Mutating a nanobody against a DUF3224 domain-containing protein

Target, a DUF3224 domain-containing protein: MEEDNMSLSARFRVDGFEPRHVTGLDVDWVSVLTFAKTFTDGILGHASTLFMSAGDEGARSYVATERITGRTDDGRQGSITVQHGGLESDPASWFGHIVPKTGTDDFADWSGSARILHDDQGAYFEITLT

Starting nanobody (VHH): QVQLQESGGGLVQPGGSLRLSCAASGSIYRDNTMGWYRQTPGNQRELVATIGTRGKTNYADSLKGRFTISRENAENTVYLQMNSLKPEDTAIYYCKYYIEFIHEGRLDYWGQGTQVTVSS

Predicted structure:
Amino acid sequence: MEEDNMSLSARFRVDGFEPRHVTGLDVDWVSVLTFAKTFTDGILGHASTLFMSAGDEGARSYVATERITGRTDDGRQGSITVQHGGLESDPASWFGHIVPKTGTDDFADWSGSARILHDDQGAYFEITLT
Amino acid sequence: QVQLQESGGGLVQPGGSLRLSCAASGSIYRDNTMGWYRQTPGNQRELVATIGTRGKTNYADSLKGRFTISRENAENTVYLQMNSLKPEDTAIYYCKYYIEFIHEGRLDYWGQGTQVTVSS
Repeated sequence: MEEDNMSLSARFRVDGFEPRHVTGLDVDWVSVLTFAKTFTDGILGHASTLFMSAGDEGARSYVATERITGRTDDGRQGSITVQHGGLESDPASWFGHIVPKTGTDDFADWSGSARILHDDQGAYFEITLT
Repeated sequence: QVQLQESGGGLVQPGGSLRLSCAASGSIYRDNTMGWYRQTPGNQRELVATIGTRGKTNYADSLKGRFTISRENAENTVYLQMNSLKPEDTAIYYCKYYIEFIHEGRLDYWGQGTQVTVSS
């Protein structure tokens, strides 16, 4: 007996960013940003992202933790927390997970993968519930 | 949010030189690209040159050798040295600042433009 998995694609744009200083860490080998996203398709809503990166151009890596709040086409609403990242030049390293038990409202039981992919229209989260 | 302030445009005779500058202020991310594009009436903006924070440059092939891009990271300022100017270099020159957040997306910022006129 196979479990049905729901998949959706959630498109977003980055609206802005702010560099963040980490108290007690005065170094330049890592960068920390926050940015805001607007989700425009699949999920209609917004997100706040904590983004941390290291490395040089072409060989960078990042991890991010992000809270997505919005509504799906079928009217479900809520928030989820996602952690994602990867090596810039190695797509096999790209990952993302819905952090279990962090969802709210209609998304309370959401878990599974949530990683960023690209197509001709740009970046989107591929979300697969499990 | 990033603000760009361009300067250095003007009128120059053929064979002359100009140096454009563009200072970025606001929310600065250390891994950014700055550069210059130019536009003539009725045409799309075309690449002139870009430079990353670690000095990697990219030039439009036809302009390499006459134009040199450089930057001062401490001041978040990019420069375009334009030598041996020709009438066809007459255009509005736009500063561009952009950030690619690895594979999450991109933010682009443009200056207001500065006119360069090379009179014959």

The site is mostly strand. Target V14, F17, L33, F35 and F51 form a hydrophobic patch, with K37 alongside and Y62, W94, I116 and H118 nearby. Target loops contribute D56, E57 and R60. The binder starts with CDR3 across the strands, CDR1 by F17 and S31, and CDR2 by D56.

Numbering is sequential along each chain, not an antibody scheme. All structures and binding outcomes here are computed, and none is measured. Mutations are always in the binder, and each round is compared with the incumbent, the best design so far.

1. S27->F/R30->S/I99->W/E104->D is predicted to be severely damaging. In the incumbent, S27 and I99 lie against target F17, R30 hydrogen-bonds to target S31, and E104 pairs with target K37. Bulky rings might crowd F17, but the variant has no reliable placement, so the cause stays open.

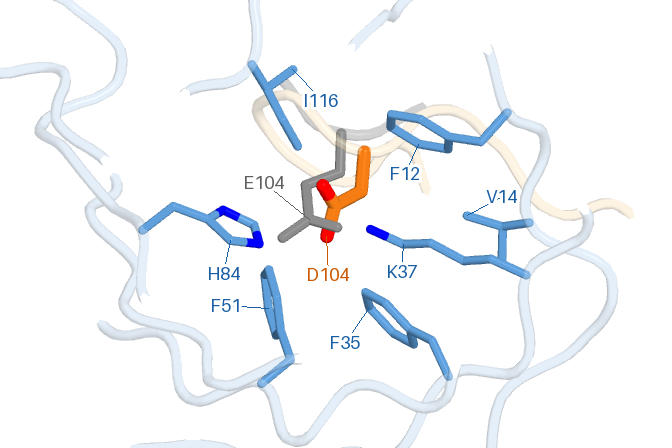
E104->D near target F35, K37 and F51, with the old side chain gray, the new one orange and target residues blue. Only one of the repeated predictions is pictured each time, with dashes for its possible hydrogen bonds; the description keeps to bonds found in a majority of the models.

2. K56->P/I99->D/L107->E/Y109->L is computed to be strongly unfavorable, and no dependable complex emerges. CDR3's I99 and L107 normally cover target F17, which Y109 grazes. Putting carboxylates against that ring, near acidic target D15, is plausibly costly.

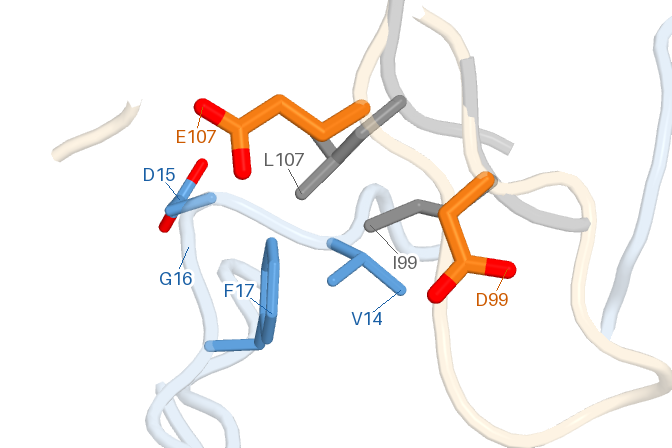
L107->E/I99->D laid onto the earlier design's pose, beside target V14, D15, G16 and F17.

3. F101->Y/L107->Y is predicted to be damaging. Y101 stays in the hydrophobic patch but loses target V14. Y107 gains a hydrogen bond to target D15's backbone, while binder S27 and Y29 come off target F17. The patch may suit purely nonpolar side chains better.

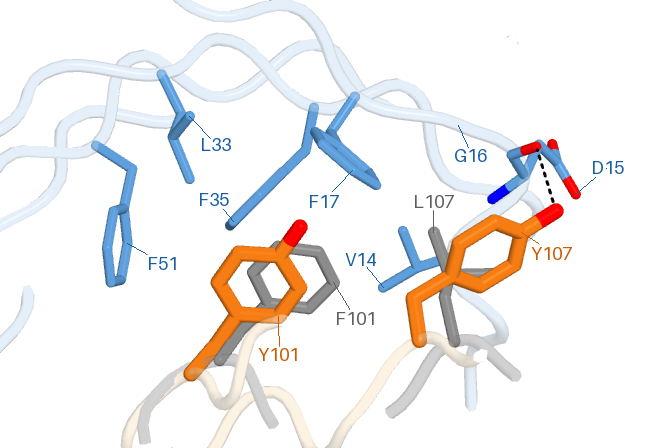
F101->Y/L107->Y among target V14, D15, F17, L33, F35 and F51.

4. For Y29->D/R30->L in CDR1, the computed result is unfavorable, with an uncertain binding mode. The incumbent's Y29 rests on target F17, S31 and L33 and hydrogen-bonds to target S53. Aspartate is a poor chemical substitute, and leucine cannot make R30's side-chain hydrogen bond, so either could be responsible.

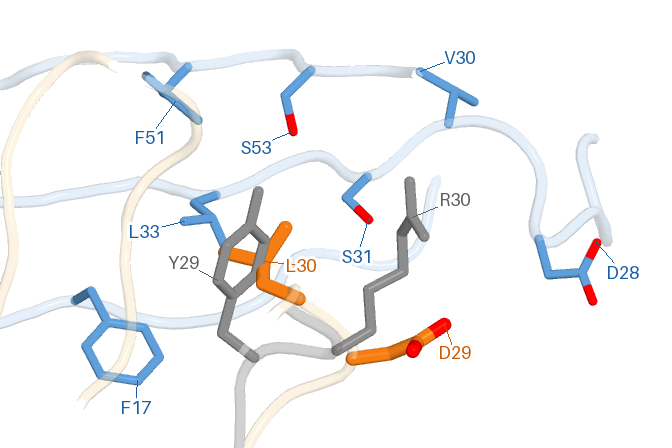
R30->L/Y29->D overlaid on the earlier design's pose, near target F17, S31, L33 and S53.

5. Y29->H/K56->Y is predicted to be tolerated, with essentially no change. The smaller H29 ring still meets target F17 and L33, and hydrogen-bonds to target S31 instead of S53. Binder position 56 has no lasting contact either way. The incumbent stays.

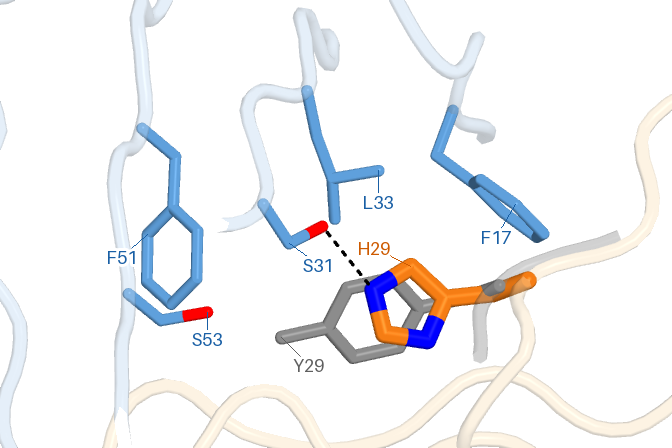
Y29->H beside target F17, S31, L33 and S53.

6. R30->H/R54->Q/Y109->H is computed to be unfavorable. The incumbent's R30 bonds to target S31, and its R54 forms a salt bridge with target D56. Removing both arginines near an acidic loop might matter, but the modelled complex is too doubtful to tell.

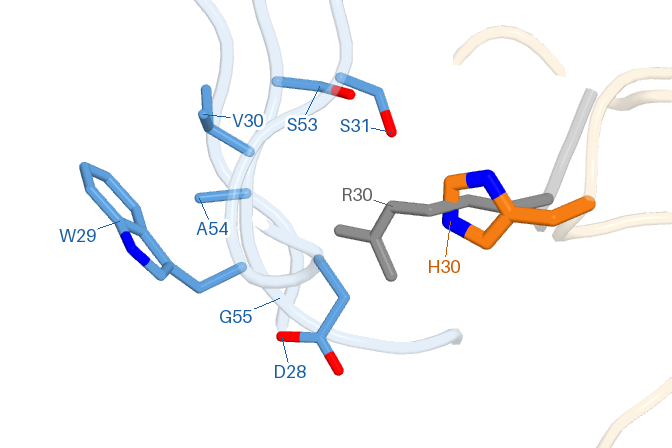
R30->H near target D28, S31, S53 and G55.

7. D31->H/H103->Q is predicted to be advantageous and becomes the incumbent. Binder D31 only brushed the target, whereas H31 lies against target D56 and R60 and hydrogen-bonds to G55's backbone. Q103 stays against target Y62, W94 and I116 and keeps the backbone bond to H118. Replacing an acid near D56 with a ring may help, though neither mutation is tested alone.

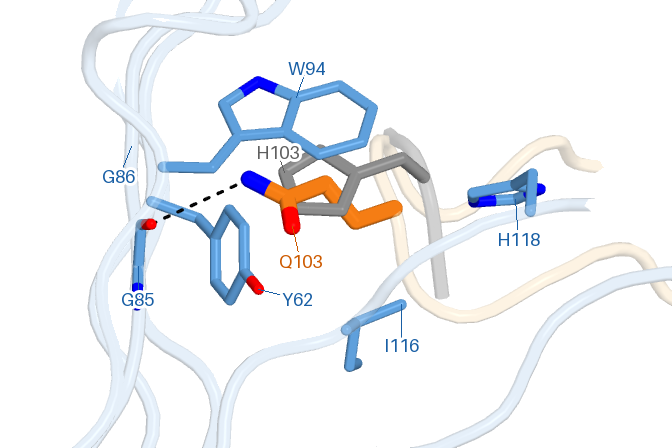
H103->Q among target Y62, G85, W94, I116 and H118.

8. R54->G/I99->A/E100->D/E104->D is computed to be favorable, and all are carried forward. D100 adds a salt bridge to target R60 while retaining its backbone bond, and the shorter D104 still pairs with target K37. The new charge pair may outweigh losing R54's bridge to target D56 and I99's contact with target F17. E104->D also appears in round 1, so it is not ruinous in every setting.

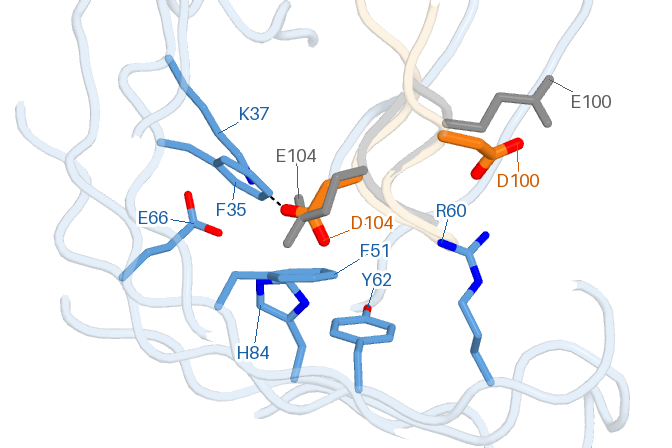
E104->D/E100->D with target F35, K37, R60 and E66.

9. The prediction for G52->T/Y98->E/R106->K is advantageous, making this the incumbent. In CDR2, threonine supplies a side chain where glycine had none, touching and hydrogen-bonding to target E57. That is the most direct explanation, since binder positions 98 and 106 make no steady contact before or after, although indirect effects remain possible.

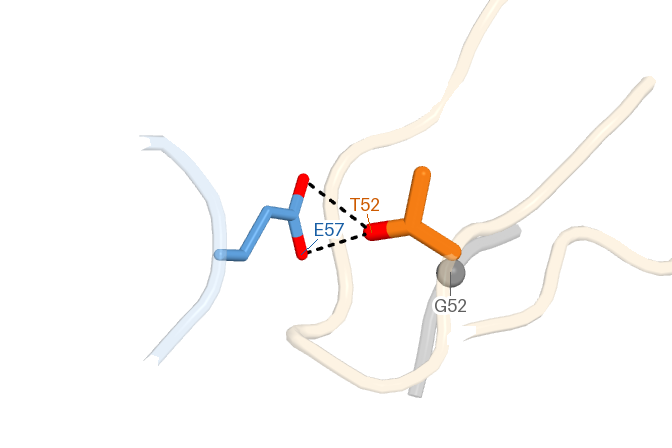
G52->T next to target E57.

10. S27->G/Y29->W/G54->E/L107->H is predicted to be damaging. W29 extends to target F51, and H107 bonds to the backbone of target V14 and D15. However, G27 loses serine's bond to target F17's backbone, and E54 sits close to target D56 and E57. Charge repulsion there could offset the added contacts.

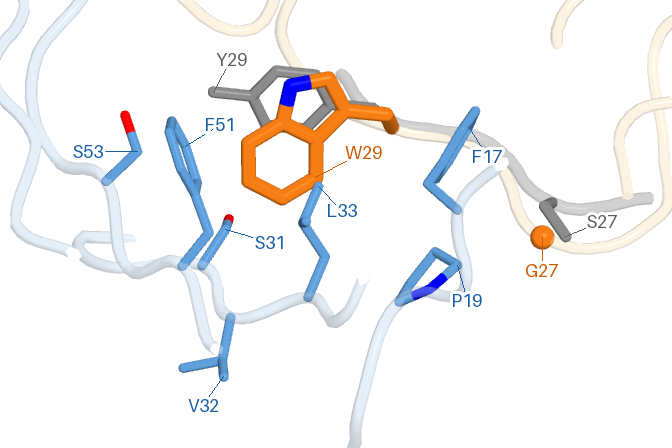
Y29->W/S27->G near target F17, P19, S31, L33 and F51.

11. Y29->S/T52->S/Q103->R is predicted to be tolerated, level with the incumbent, which stays. S29 keeps only target F17, S52 preserves the hydrogen bond to target E57, and R103 reproduces glutamine's contacts. Apparently position 29 can do without a ring, and position 103 accepts quite different chemistry.

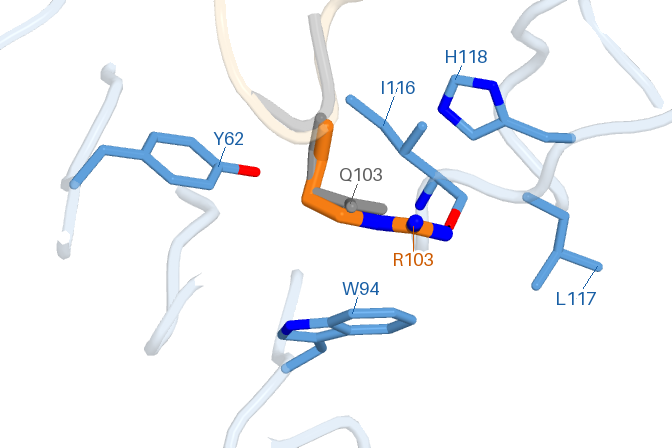
Q103->R beside target Y62, W94, I116 and H118.

12. S27->M/R30->Y is computed to be unfavorable. M27 lies against target E18 and P19, giving up serine's bond to F17's backbone. R30 by now forms a salt bridge with target D56 and bonds to G55's backbone, while Y30 holds no stable contact. Losing these polar links probably explains the decline.

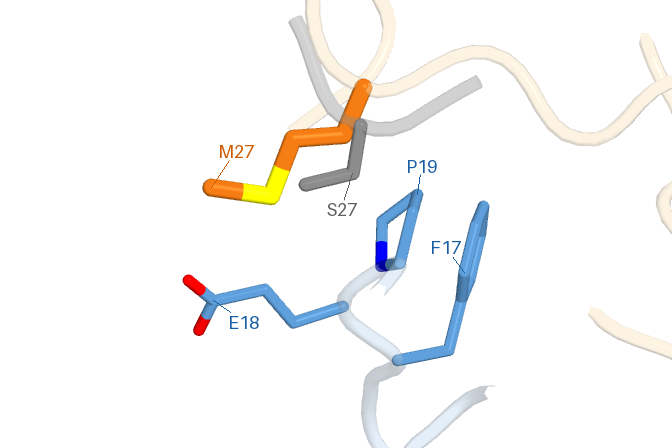
S27->M by target F17, E18 and P19.

13. Changing CDR3 by D100->Y/D104->Y is predicted to be damaging. Y104 spreads onto target F12, V14 and I116 and hydrogen-bonds to K37, and Y100 keeps the backbone bond to target R60. Both salt bridges disappear, though, which suggests that extra hydrophobic contact does not replace charge pairing here.

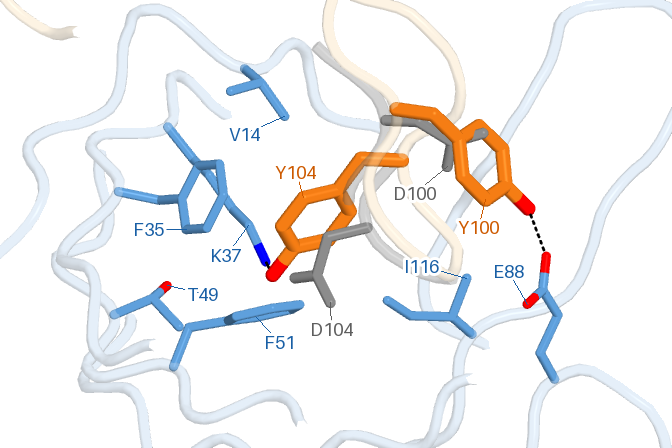
D104->Y/D100->Y with target V14, F35, K37, F51, E88 and I116.

14. Y29->R/T53->V/F101->R is computed to be heavily unfavorable, leaving no trustworthy pose. Binder T53 only skims target E57, but Y29 and F101 both cover target F17 and L33. Burying charge in that patch, especially in place of F101, is the likely problem.

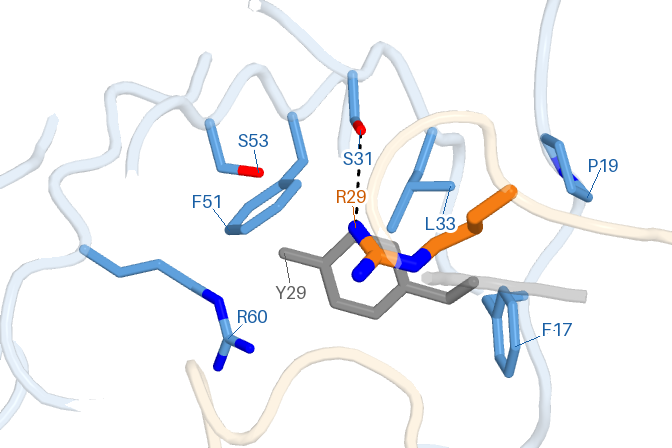
Y29->R near target F17, S31, L33, S53 and R60.

15. H31->F/Q103->G is predicted to be advantageous and is kept. F31 loses the bond to target G55 but lies along target D56, E57 and R60. G103 gives up the contacts with target Y62, W94 and I116, retaining only its backbone bond to H118. Better ring contact or a more relaxed CDR3 could be responsible, and the contacts do not settle which.

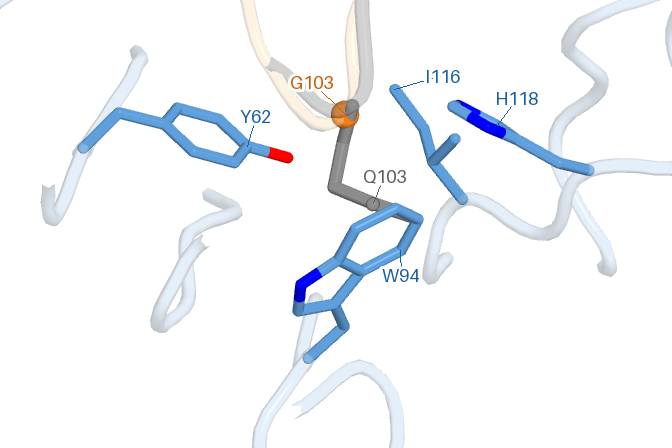
Q103->G near target Y62, W94, I116 and H118.

The round 15 design is the best overall, predicted to bind far better than the start and with a confidently modelled interface. It carries D31->F/G52->T/R54->G/Y98->E/I99->A/E100->D/H103->G/E104->D/R106->K.

Final nanobody: QVQLQESGGGLVQPGGSLRLSCAASGSIYRFNTMGWYRQTPGNQRELVATITTGGKTNYADSLKGRFTISRENAENTVYLQMNSLKPEDTAIYYCKYEADFIGDGKLDYWGQGTQVTVSS

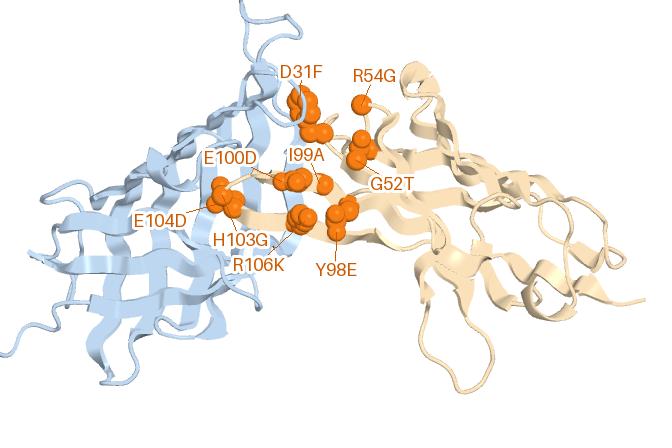
The whole final complex, with the target pale blue, the binder pale orange and side chains that differ from the start as orange spheres.

Since every round combines mutations, preferences at single positions are inferences. The predictions favor a nonpolar core, with binder F101 on target V14, F17, L33, F35 and F51, and L107 beside it. Around that core they favor short acids at binder 100 and 104, paired with target R60 and K37.

Toward the target's acidic loop, they favor arginine at binder 30, a ring at 31 and a small hydroxyl side chain at 52. Binder S27 is worth keeping for its bond to target F17's backbone. Position 29 accepts tyrosine, histidine or serine, and position 103 appears to need only its backbone bond to target H118.

The things to avoid, by these predictions, are charged side chains on the hydrophobic patch, an acid at binder 54 facing target D56 and E57, and trading the CDR3 salt bridges for bulk.